# Editing an antibody against an HMA domain

The target is an HMA domain-containing protein from Bacteroidota.

Target sequence: MATLKFKTTLMCSGCVSKVQGPLDKMEGVQNWTVDTDSADKTLTVEVDNPEVGEKVTEAVKKFGFECEPA

Starting antibody Fv, with heavy (HC) and light (LC) chains each numbered sequentially: VH: EVQLVESGGGLVKPGGSLRLSCAASGFTFSDSEMNWVRQAPGKGLEWVGRIRSKAYGYPTDYAAPVKGRFTISRDDSKNTLYLQMNSLKSEDTAVYYCTTDASPRYYNRPFAYWGQGTLVTVSS VL: QSVLTQPPSVSGAPGQRVTISCTGSSSNIGGGFRVYWYQQLPGTAPKLIIYGNSKRASGVPDRFSASKSGPSASLAITGLQAEDEADYYCQSYDIDLFNVDVFGTGTKVTVL

Structure prediction before any mutation:
Amino acid sequence: MATLKFKTTLMCSGCVSKVQGPLDKMEGVQNWTVDTDSADKTLTVEVDNPEVGEKVTEAVKKFGFECEPA
Amino acid sequence: EVQLVESGGGLVKPGGSLRLSCAASGFTFSDSEMNWVRQAPGKGLEWVGRIRSKAYGYPTDYAAPVKGRFTISRDDSKNTLYLQMNSLKSEDTAVYYCTTDASPRYYNRPFAYWGQGTLVTVSS
Amino acid sequence: QSVLTQPPSVSGAPGQRVTISCTGSSSNIGGGFRVYWYQQLPGTAPKLIIYGNSKRASGVPDRFSASKSGPSASLAITGLQAEDEADYYCQSYDIDLFNVDVFGTGTKVTVL
């Protein structure tokens, strides 16, 4: 179990709702949150192992948002 | 105890409209994602669409065959999910189930609870 | 739209082991998305039996198990019993279909 953080462009609840589907259904993702009030729009993800972070990044980018390890 | 009860099914002619309801109890409805899944007689399960919770502003998603014809809505004050079906076709004939995760903490169980279903028949 | 492919039927004698395959693609199971399994007894609503690829739902006997490899998943029933005769569906998420959930084609299990 690890905690990963990402800088994103998830600006609001509407943006967050677009990534909810893939993040809720992704194997190895146990929990996730987005702080849309922060400057970095930080996505925090609780994962089974750190290798899941690459799939998280790919999924967020597929929906048109930036996502980079923080 | 989580309960989901669908109603509003019946016989309707092609091109007609019908509105289904799903009464929910036993969980915090306003926090839940709600879905419709249908099953044509003697056939498999087909996801129809979903509506997400108030926290996300109630976004909806639809399967391609129903997009533009069906509208999912909810009334959190009445713990009720709705499916408005317009321009009905014979291929829409099915038992319609409402289904939910019923728990915002269990993001990995999207169809954990099911109602008993309501039959919609589209026939001339 | 995209569906997960299952054999139409499988059968076994009481006490035997049967398996049900569920084949998807790189946009769903193969993309790292969880697989769920549902049992539908005749004339009833579906019931969740497996979630998160391999976790049994509450009250589901341990003779039900499931696994996932690449774009495919499998449900196994050991010690097959008459009450296991039902239709079984897999289900996953498809990222290429814009937030769509997809069900498998369904498998009828017959107990001989």
């Amino acid at each position: 179990m690890a905690t990963l953080k990402f800088k994103t462009t998830l600006m609001c609840s509407g943006c967050v709702s677009k990534v909810q589907g893939p993040l809720d259904k992704m194997e190895g993702v146990q929990n996730w949150t987005v702080d849309t009030d922060s400057a970095d729009k930080t996505l925090t993800v609780e994962v089974d192992n750190p290798e899941v972070g690459e799939k998280v990044t790919e999924a967020v980018k597929k929906f048109g948002f930036e996502c980079e390890p923080a | 105890e989580v309960q989901l009860v669908e109603s509003g099914g019946g016989l309707v002619k092609p091109g007609g409209s019908l509105r289904l309801s799903c009464a929910a109890s036993g969980f915090t409805f306003s926090d839940s994602e709600m879905n419709w899944v249908r099953q044509a007689p003697g056939k498999g399960l087909e996801w129809v669409g979903r509506i997400r919770s108030k926290a996300y502003g109630y976004p909806t998603d639809y399967a391609a065959p129903v997009k533009g014809r069906f509208t999912i809505s909810r009334d959190d004050s009445k713990n009720t999910l709705y499916l408005q079906m317009n321009s009905l076709k014979s291929e829409d004939t099915a038992v319609y189930y409402c289904t939910t995760d019923a728990s915002p903490r269990y993001y990995n169980r999207p169809f954990a609870y099911w109602g008993q279903g309501t039959l919609v028949t589209v026939s001339s | 739209q995209s569906v997960l492919t299952q054999p139409p039927s499988v059968s076994g004698a009481p006490g035997q082991r049967v398996t049900i395959s569920c084949t998807g693609s790189s946009s769903n199971i193969g993309g790292g998305f969880r697989v769920y399994w549902y049992q539908q007894l005749p004339g009833t609503a579906p019931k969740l039996i497996i979630y998160g690829n391999s976790k049994r739902a509450s009250g589901v006997p341990d003779r039900f198990s499931a696994s996932k490899s690449g774009p495919s998943a499998s449900l196994a029933i050991t010690g097959l019993q008459a009450e296991d005769e039902a239709d079984y569906y897999c289900q996953s998420y498809d990222i290429d279909l814009f937030n769509v959930d997809v069900f498998g084609t369904g498998t009828k299990v017959t107990v001989l």

All structures and binding changes here are computed predictions, unconfirmed by measurement.

## 1. LC p.Arg34Asn

Set against the starting design, LC p.Arg34Asn is predicted to bind better. In CDR-L1, arginine hydrogen-bonds to the target backbone at Asp24, Met26 and Val29. Asparagine gives these up, but keeps the backbone pairing with target Lys25 and adds a hydrogen bond to that backbone.

Meanwhile, HC Arg109 gains a salt bridge to target Asp24, and HC Arg50 no longer sits near the like charge of Lys25. The shorter side chain may let the heavy chain settle more favorably. This candidate becomes the incumbent, the base for further edits.

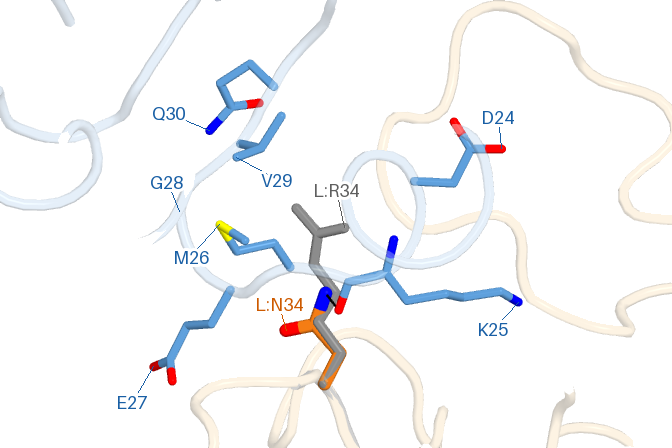
LC p.Arg34Asn beside target Asp24 to Gln30, with the old side chain gray, the new one orange and target residues blue. Dashes in these pictures mark polar contacts in a single prediction; only those that persist from model to model count as bonds in the text.

## 2. HC p.Tyr56Gln, LC p.Tyr93Ser

HC p.Tyr56Gln with LC p.Tyr93Ser is predicted to be strongly affinity-lowering. In the incumbent, HC Tyr56 (CDR-H2) rests on target Val16 and Gln20, while LC Tyr93 (CDR-L3) covers target Gly21, Pro22 and Lys25. The candidate cannot be placed reliably on the target, perhaps because smaller polar groups cover this helical surface poorly.

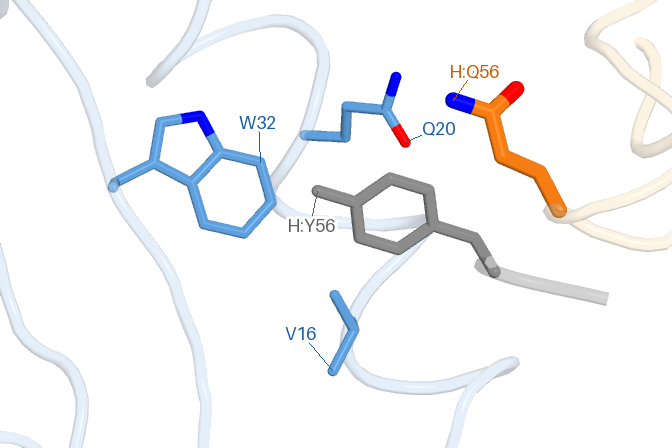
HC p.Tyr56Gln with target Val16, Gln20 and Trp32.

## 3. HC p.Tyr107His, LC p.Gly32Leu, LC p.Phe33Leu

Here's the takeaway for HC p.Tyr107His, LC p.Gly32Leu and LC p.Phe33Leu: predicted binding deteriorates. HC His107 (CDR-H3) loses tyrosine's packing on target Val29 and Gln30. LC Leu33 (CDR-L1) keeps target Lys25 but lets go of Pro22 and Met26, and the HC Arg109 salt bridge disappears. New packing by LC Leu32 on target Glu27 and Lys55 apparently cannot compensate.

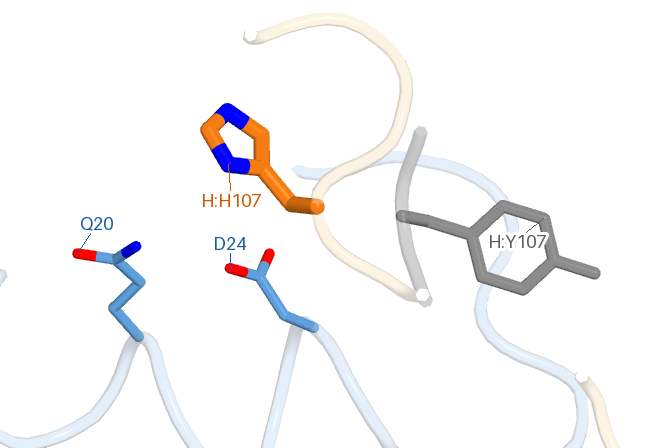
HC p.Tyr107His near target Gln20 and Asp24, with the old binder overlaid on the new pose.

## 4. HC p.Arg109His, LC p.Phe33Met, LC p.Tyr93Lys

Change: HC p.Arg109His, LC p.Phe33Met and LC p.Tyr93Lys. Predicted hold on the target: far looser. No trustworthy pose emerges. The edits remove the arginine paired with target Asp24 and the rings around target Pro22, and LC Lys93 might repel target Lys25. Any of these could contribute.

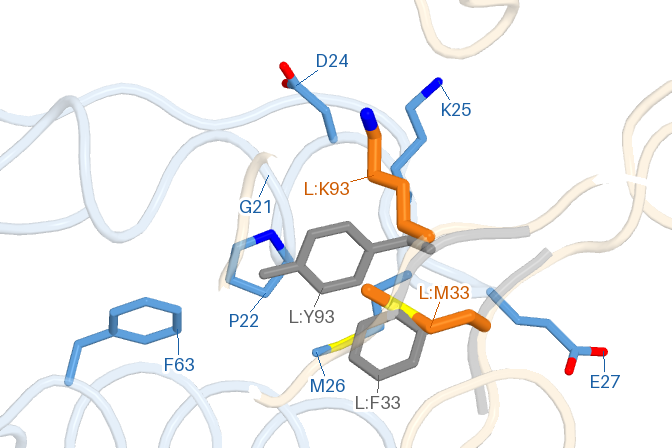
LC p.Phe33Met and p.Tyr93Lys overlaid on the earlier pose, near target Pro22, Lys25 and Met26.

## 5. HC p.Tyr56Ile, LC p.Gly32Ala, LC p.Tyr93Ile

Against the incumbent, the candidate with HC p.Tyr56Ile, LC p.Gly32Ala and LC p.Tyr93Ile shows far inferior computed binding. LC Ile93 touches the same residues as tyrosine, and LC Ala32 adds contact with target Lys55. However, HC Ile56 trades target Val16 and Gln20 for Ser13, and HC Arg109 loses its salt bridge. Hydrophobicity alone may not replace the rings.

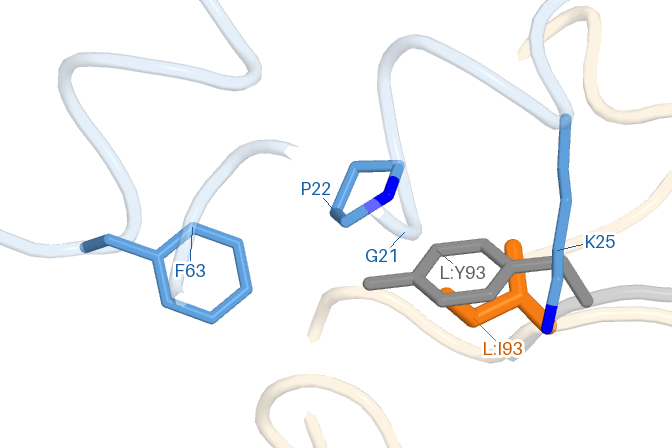
LC p.Tyr93Ile with target Gly21, Pro22, Lys25 and Phe63.

## 6. LC p.Ile95Leu

LC p.Ile95Leu is modelled as roughly affinity-preserving. This CDR-L3 residue still leans on target Ala59 and Lys62, but no longer on Phe63. The patch seems to tolerate a differently branched hydrophobe of equal size. The incumbent keeps isoleucine.

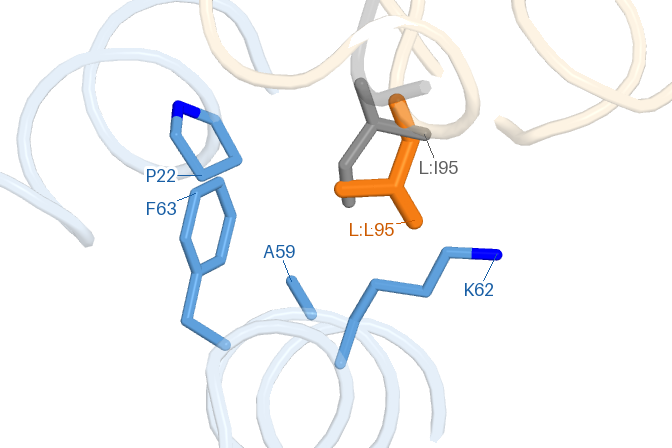
LC p.Ile95Leu with target Ala59, Lys62 and Phe63.

## 7. LC p.Tyr36Asn, LC p.Ile95Glu

The takeaway for LC p.Tyr36Asn with LC p.Ile95Glu: predicted binding weakens. LC Asn36 (CDR-L1) loses tyrosine's contact with target Lys25. LC Glu95 forms a salt bridge to target Lys62 but abandons the packing on Ala59, Lys62 and Phe63. Pairing charges means stripping away water, so the bridge may not repay these losses.

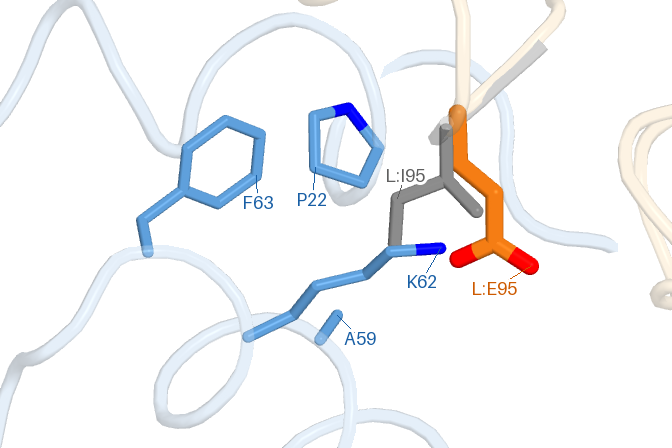
LC p.Ile95Glu with target Ala59, Lys62 and Phe63.

## 8. HC p.Arg52Ala, HC p.Phe111Ile, LC p.Phe33Met

Change: HC p.Arg52Ala, HC p.Phe111Ile and LC p.Phe33Met. Expected hold: looser. HC Ala52 (CDR-H2) cannot make arginine's hydrogen bond to target Gln20, and LC Met33 retains only target Met26. HC position 111 has no stable target contact before or after, so any effect there is probably indirect.

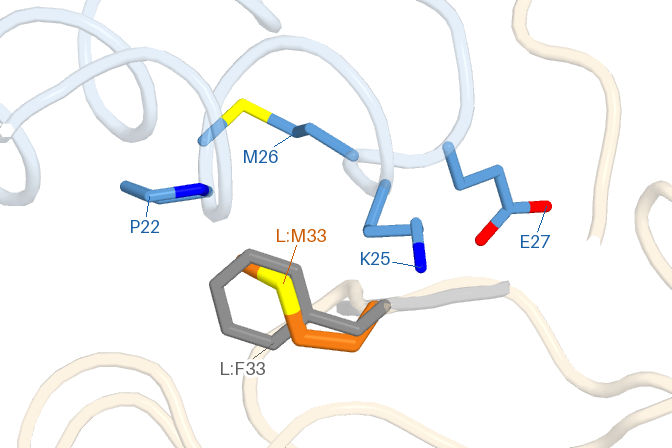
LC p.Phe33Met with target Pro22, Lys25 and Met26.

## 9. LC p.Phe33Val

Compared with the incumbent, LC p.Phe33Val is predicted to bind far worse. Phenylalanine lies across target Pro22, Lys25 and Met26, whereas valine merely grazes Lys25 to Glu27. LC Ile95 also loses its packing on target Ala59 and Lys62. This isolated edit suggests that the ring helps seat the wider interface.

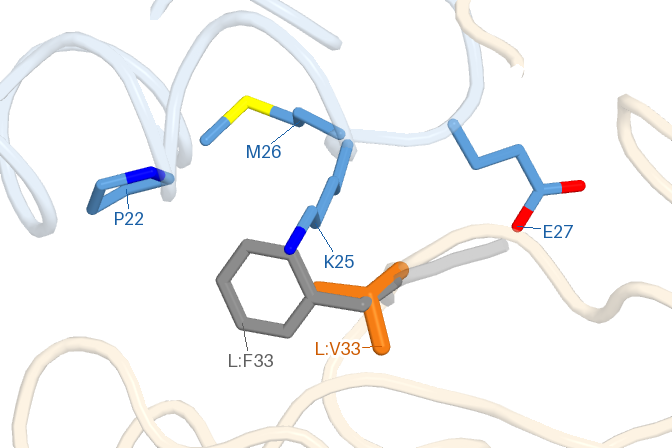
LC p.Phe33Val with target Pro22, Lys25, Met26 and Glu27.

## 10. HC p.Glu33Trp, HC p.Tyr106Gly, LC p.Tyr93Phe

Together, HC p.Glu33Trp, HC p.Tyr106Gly and LC p.Tyr93Phe are predicted to be affinity-enhancing. HC Glu33 (CDR-H1) puts a negative charge beside target Asp24, while tryptophan removes that charge and packs against Asp24 and Gln20. HC Gly106 only brushes the target, and LC Phe93 preserves tyrosine's packing.

Trading repulsion for packing is a plausible explanation, though no edit is tested alone. The candidate becomes the incumbent, even with HC Arg50 back near target Lys25.

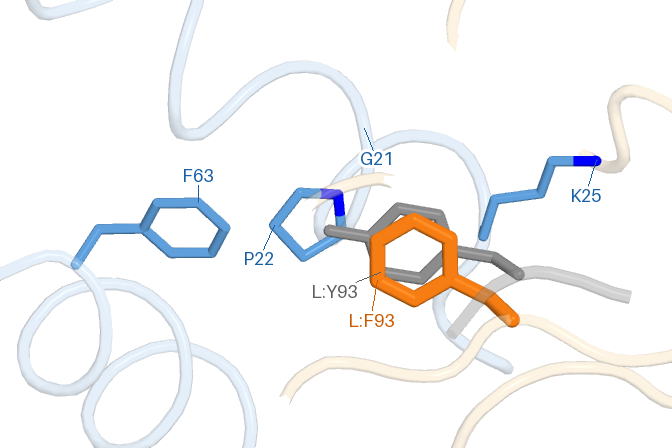
LC p.Tyr93Phe with target Gly21, Pro22, Lys25 and Phe63.

## 11. HC p.Pro59Asn, HC p.Gly106Pro

Here's the takeaway for HC p.Pro59Asn with HC p.Gly106Pro: modelled binding deteriorates sharply. Both positions only skim the target before and after, so their own contacts do not explain this. HC Tyr56, however, loses target Ser13, Val16 and Ser17. Removing a proline from CDR-H2 and adding one to CDR-H3 may reshape the loops.

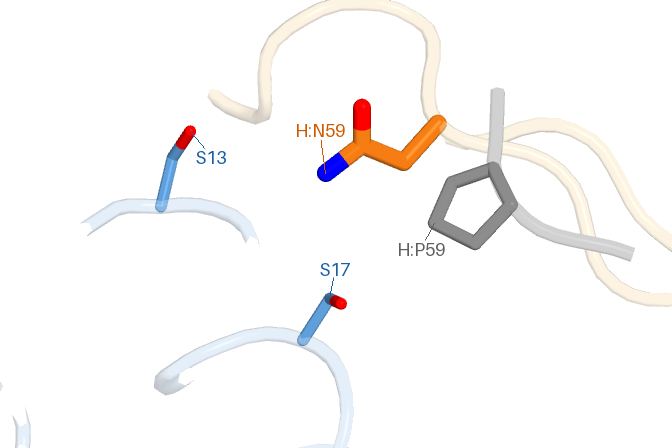
HC p.Pro59Asn with target Ser13 and Ser17.

## 12. HC p.Tyr56Asn, HC p.Tyr107Phe, LC p.Gly30Arg

Change: HC p.Tyr56Asn, HC p.Tyr107Phe and LC p.Gly30Arg. Predicted hold: much looser. HC Tyr56 spans target Ser13, Val16, Ser17 and Gln20, but asparagine scarcely reaches Gln20. HC Phe107 keeps target Gln30 and adds Asn31, while LC position 30 stays peripheral. The missing ring at HC 56 is the likeliest cause, though it is not isolated.

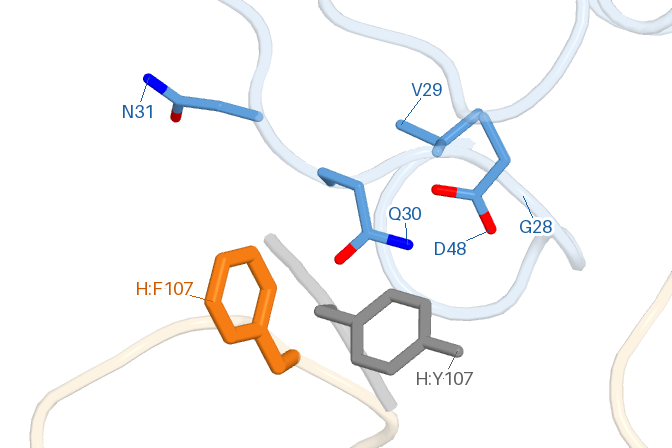
HC p.Tyr107Phe with target Val29, Gln30 and Asn31.

## 13. HC p.Arg109Asn

Set against the incumbent, HC p.Arg109Asn has far inferior predicted binding. Asparagine keeps the backbone hydrogen bond and packing with target Lys25 but loses the salt bridge to Asp24. Hydrogen bonds from HC Arg52 to target Gln20 and from LC Asn99 to target Gly21 also vanish. Arginine's charge and reach appear important here.

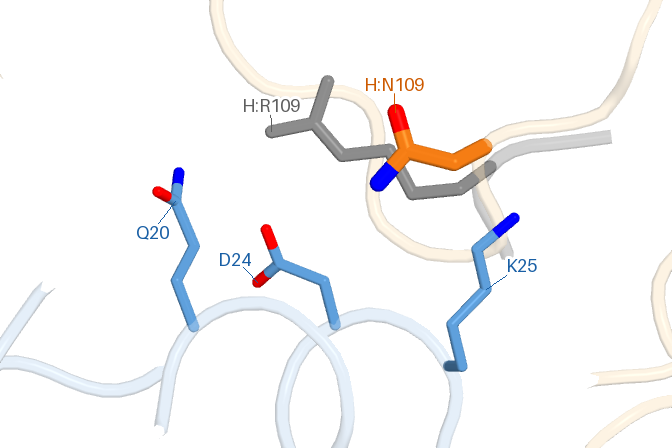
HC p.Arg109Asn with target Gln20, Asp24 and Lys25.

## 14. HC p.Tyr56Phe, HC p.Tyr107Asp

HC p.Tyr56Phe with HC p.Tyr107Asp is computed to be affinity-enhancing. HC Phe56 keeps target Val16, Ser17 and Gln20, and exchanges Ser13 for Trp32. HC Asp107 makes no lasting target contact, but nearby HC Arg105 now forms a salt bridge with target Asp24 and a hydrogen bond with Asn31. The aromatic contact, a rearranged CDR-H3 or both could explain the gain. This candidate becomes the incumbent.

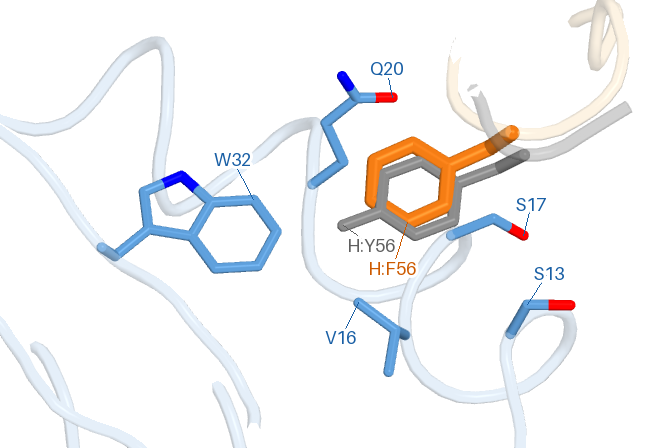
HC p.Tyr56Phe with target Val16, Ser17, Gln20 and Trp32.

## 15. HC p.Arg105Leu, LC p.Ile95Thr, LC p.Asn99Gln

The takeaway for HC p.Arg105Leu, LC p.Ile95Thr and LC p.Asn99Gln: predicted binding declines. HC Leu105 loses arginine's contacts with target Asp24, Asn31 and Trp32. LC Thr95 hydrogen-bonds to target Lys62 but leaves Ala59, and LC Gln99 swaps a hydrogen bond to target Gly21 for packing on Pro22. The losses seem to outweigh the gains, and the incumbent stays.

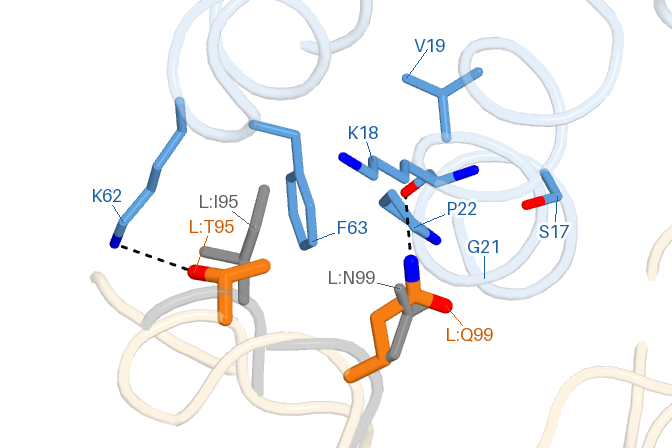
LC p.Asn99Gln and p.Ile95Thr with target Lys18, Gly21, Pro22, Lys62 and Phe63.

## What this target wants

The best design is candidate 14, predicted to bind far better than the start. It carries HC p.Glu33Trp, p.Tyr56Phe, p.Tyr106Gly and p.Tyr107Asp, plus LC p.Arg34Asn and p.Tyr93Phe.

Final sequence: VH: EVQLVESGGGLVKPGGSLRLSCAASGFTFSDSWMNWVRQAPGKGLEWVGRIRSKAFGYPTDYAAPVKGRFTISRDDSKNTLYLQMNSLKSEDTAVYYCTTDASPRGDNRPFAYWGQGTLVTVSS VL: QSVLTQPPSVSGAPGQRVTISCTGSSSNIGGGFNVYWYQQLPGTAPKLIIYGNSKRASGVPDRFSASKSGPSASLAITGLQAEDEADYYCQSFDIDLFNVDVFGTGTKVTVL

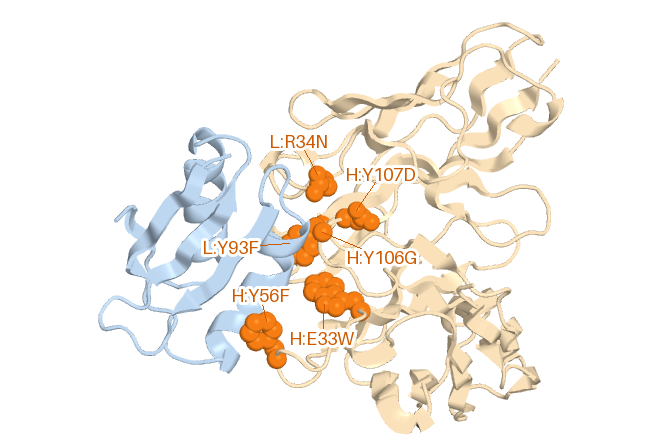
The final complex, with the target pale blue, the binder pale orange and changed side chains as orange spheres.

The predictions favor aromatic rings along the target's surface from Val16 to Met26, at HC 56, LC 33 and LC 93. Phenylalanine suits all three. Every candidate with a nonaromatic replacement fares worse, although only LC 33 is tested alone.

Around target Asp24, they favor arginine at HC 109 and probably HC 105, with tryptophan rather than an acid at HC 33. Asparagine is preferred to arginine at LC 34, against the backbone of target Lys25. At LC 95, isoleucine or leucine suits the patch around target Ala59. Salt bridges from LC Lys68, Asp96 and Asp101 to target Glu27, Lys62 and Lys25, respectively, also feature in the model, though no edit tests them.

The changes to avoid, according to these predictions, are losing the rings, removing positive charge near target Asp24 and, more tentatively, trading packing for polar contacts or moving prolines in the heavy-chain loops.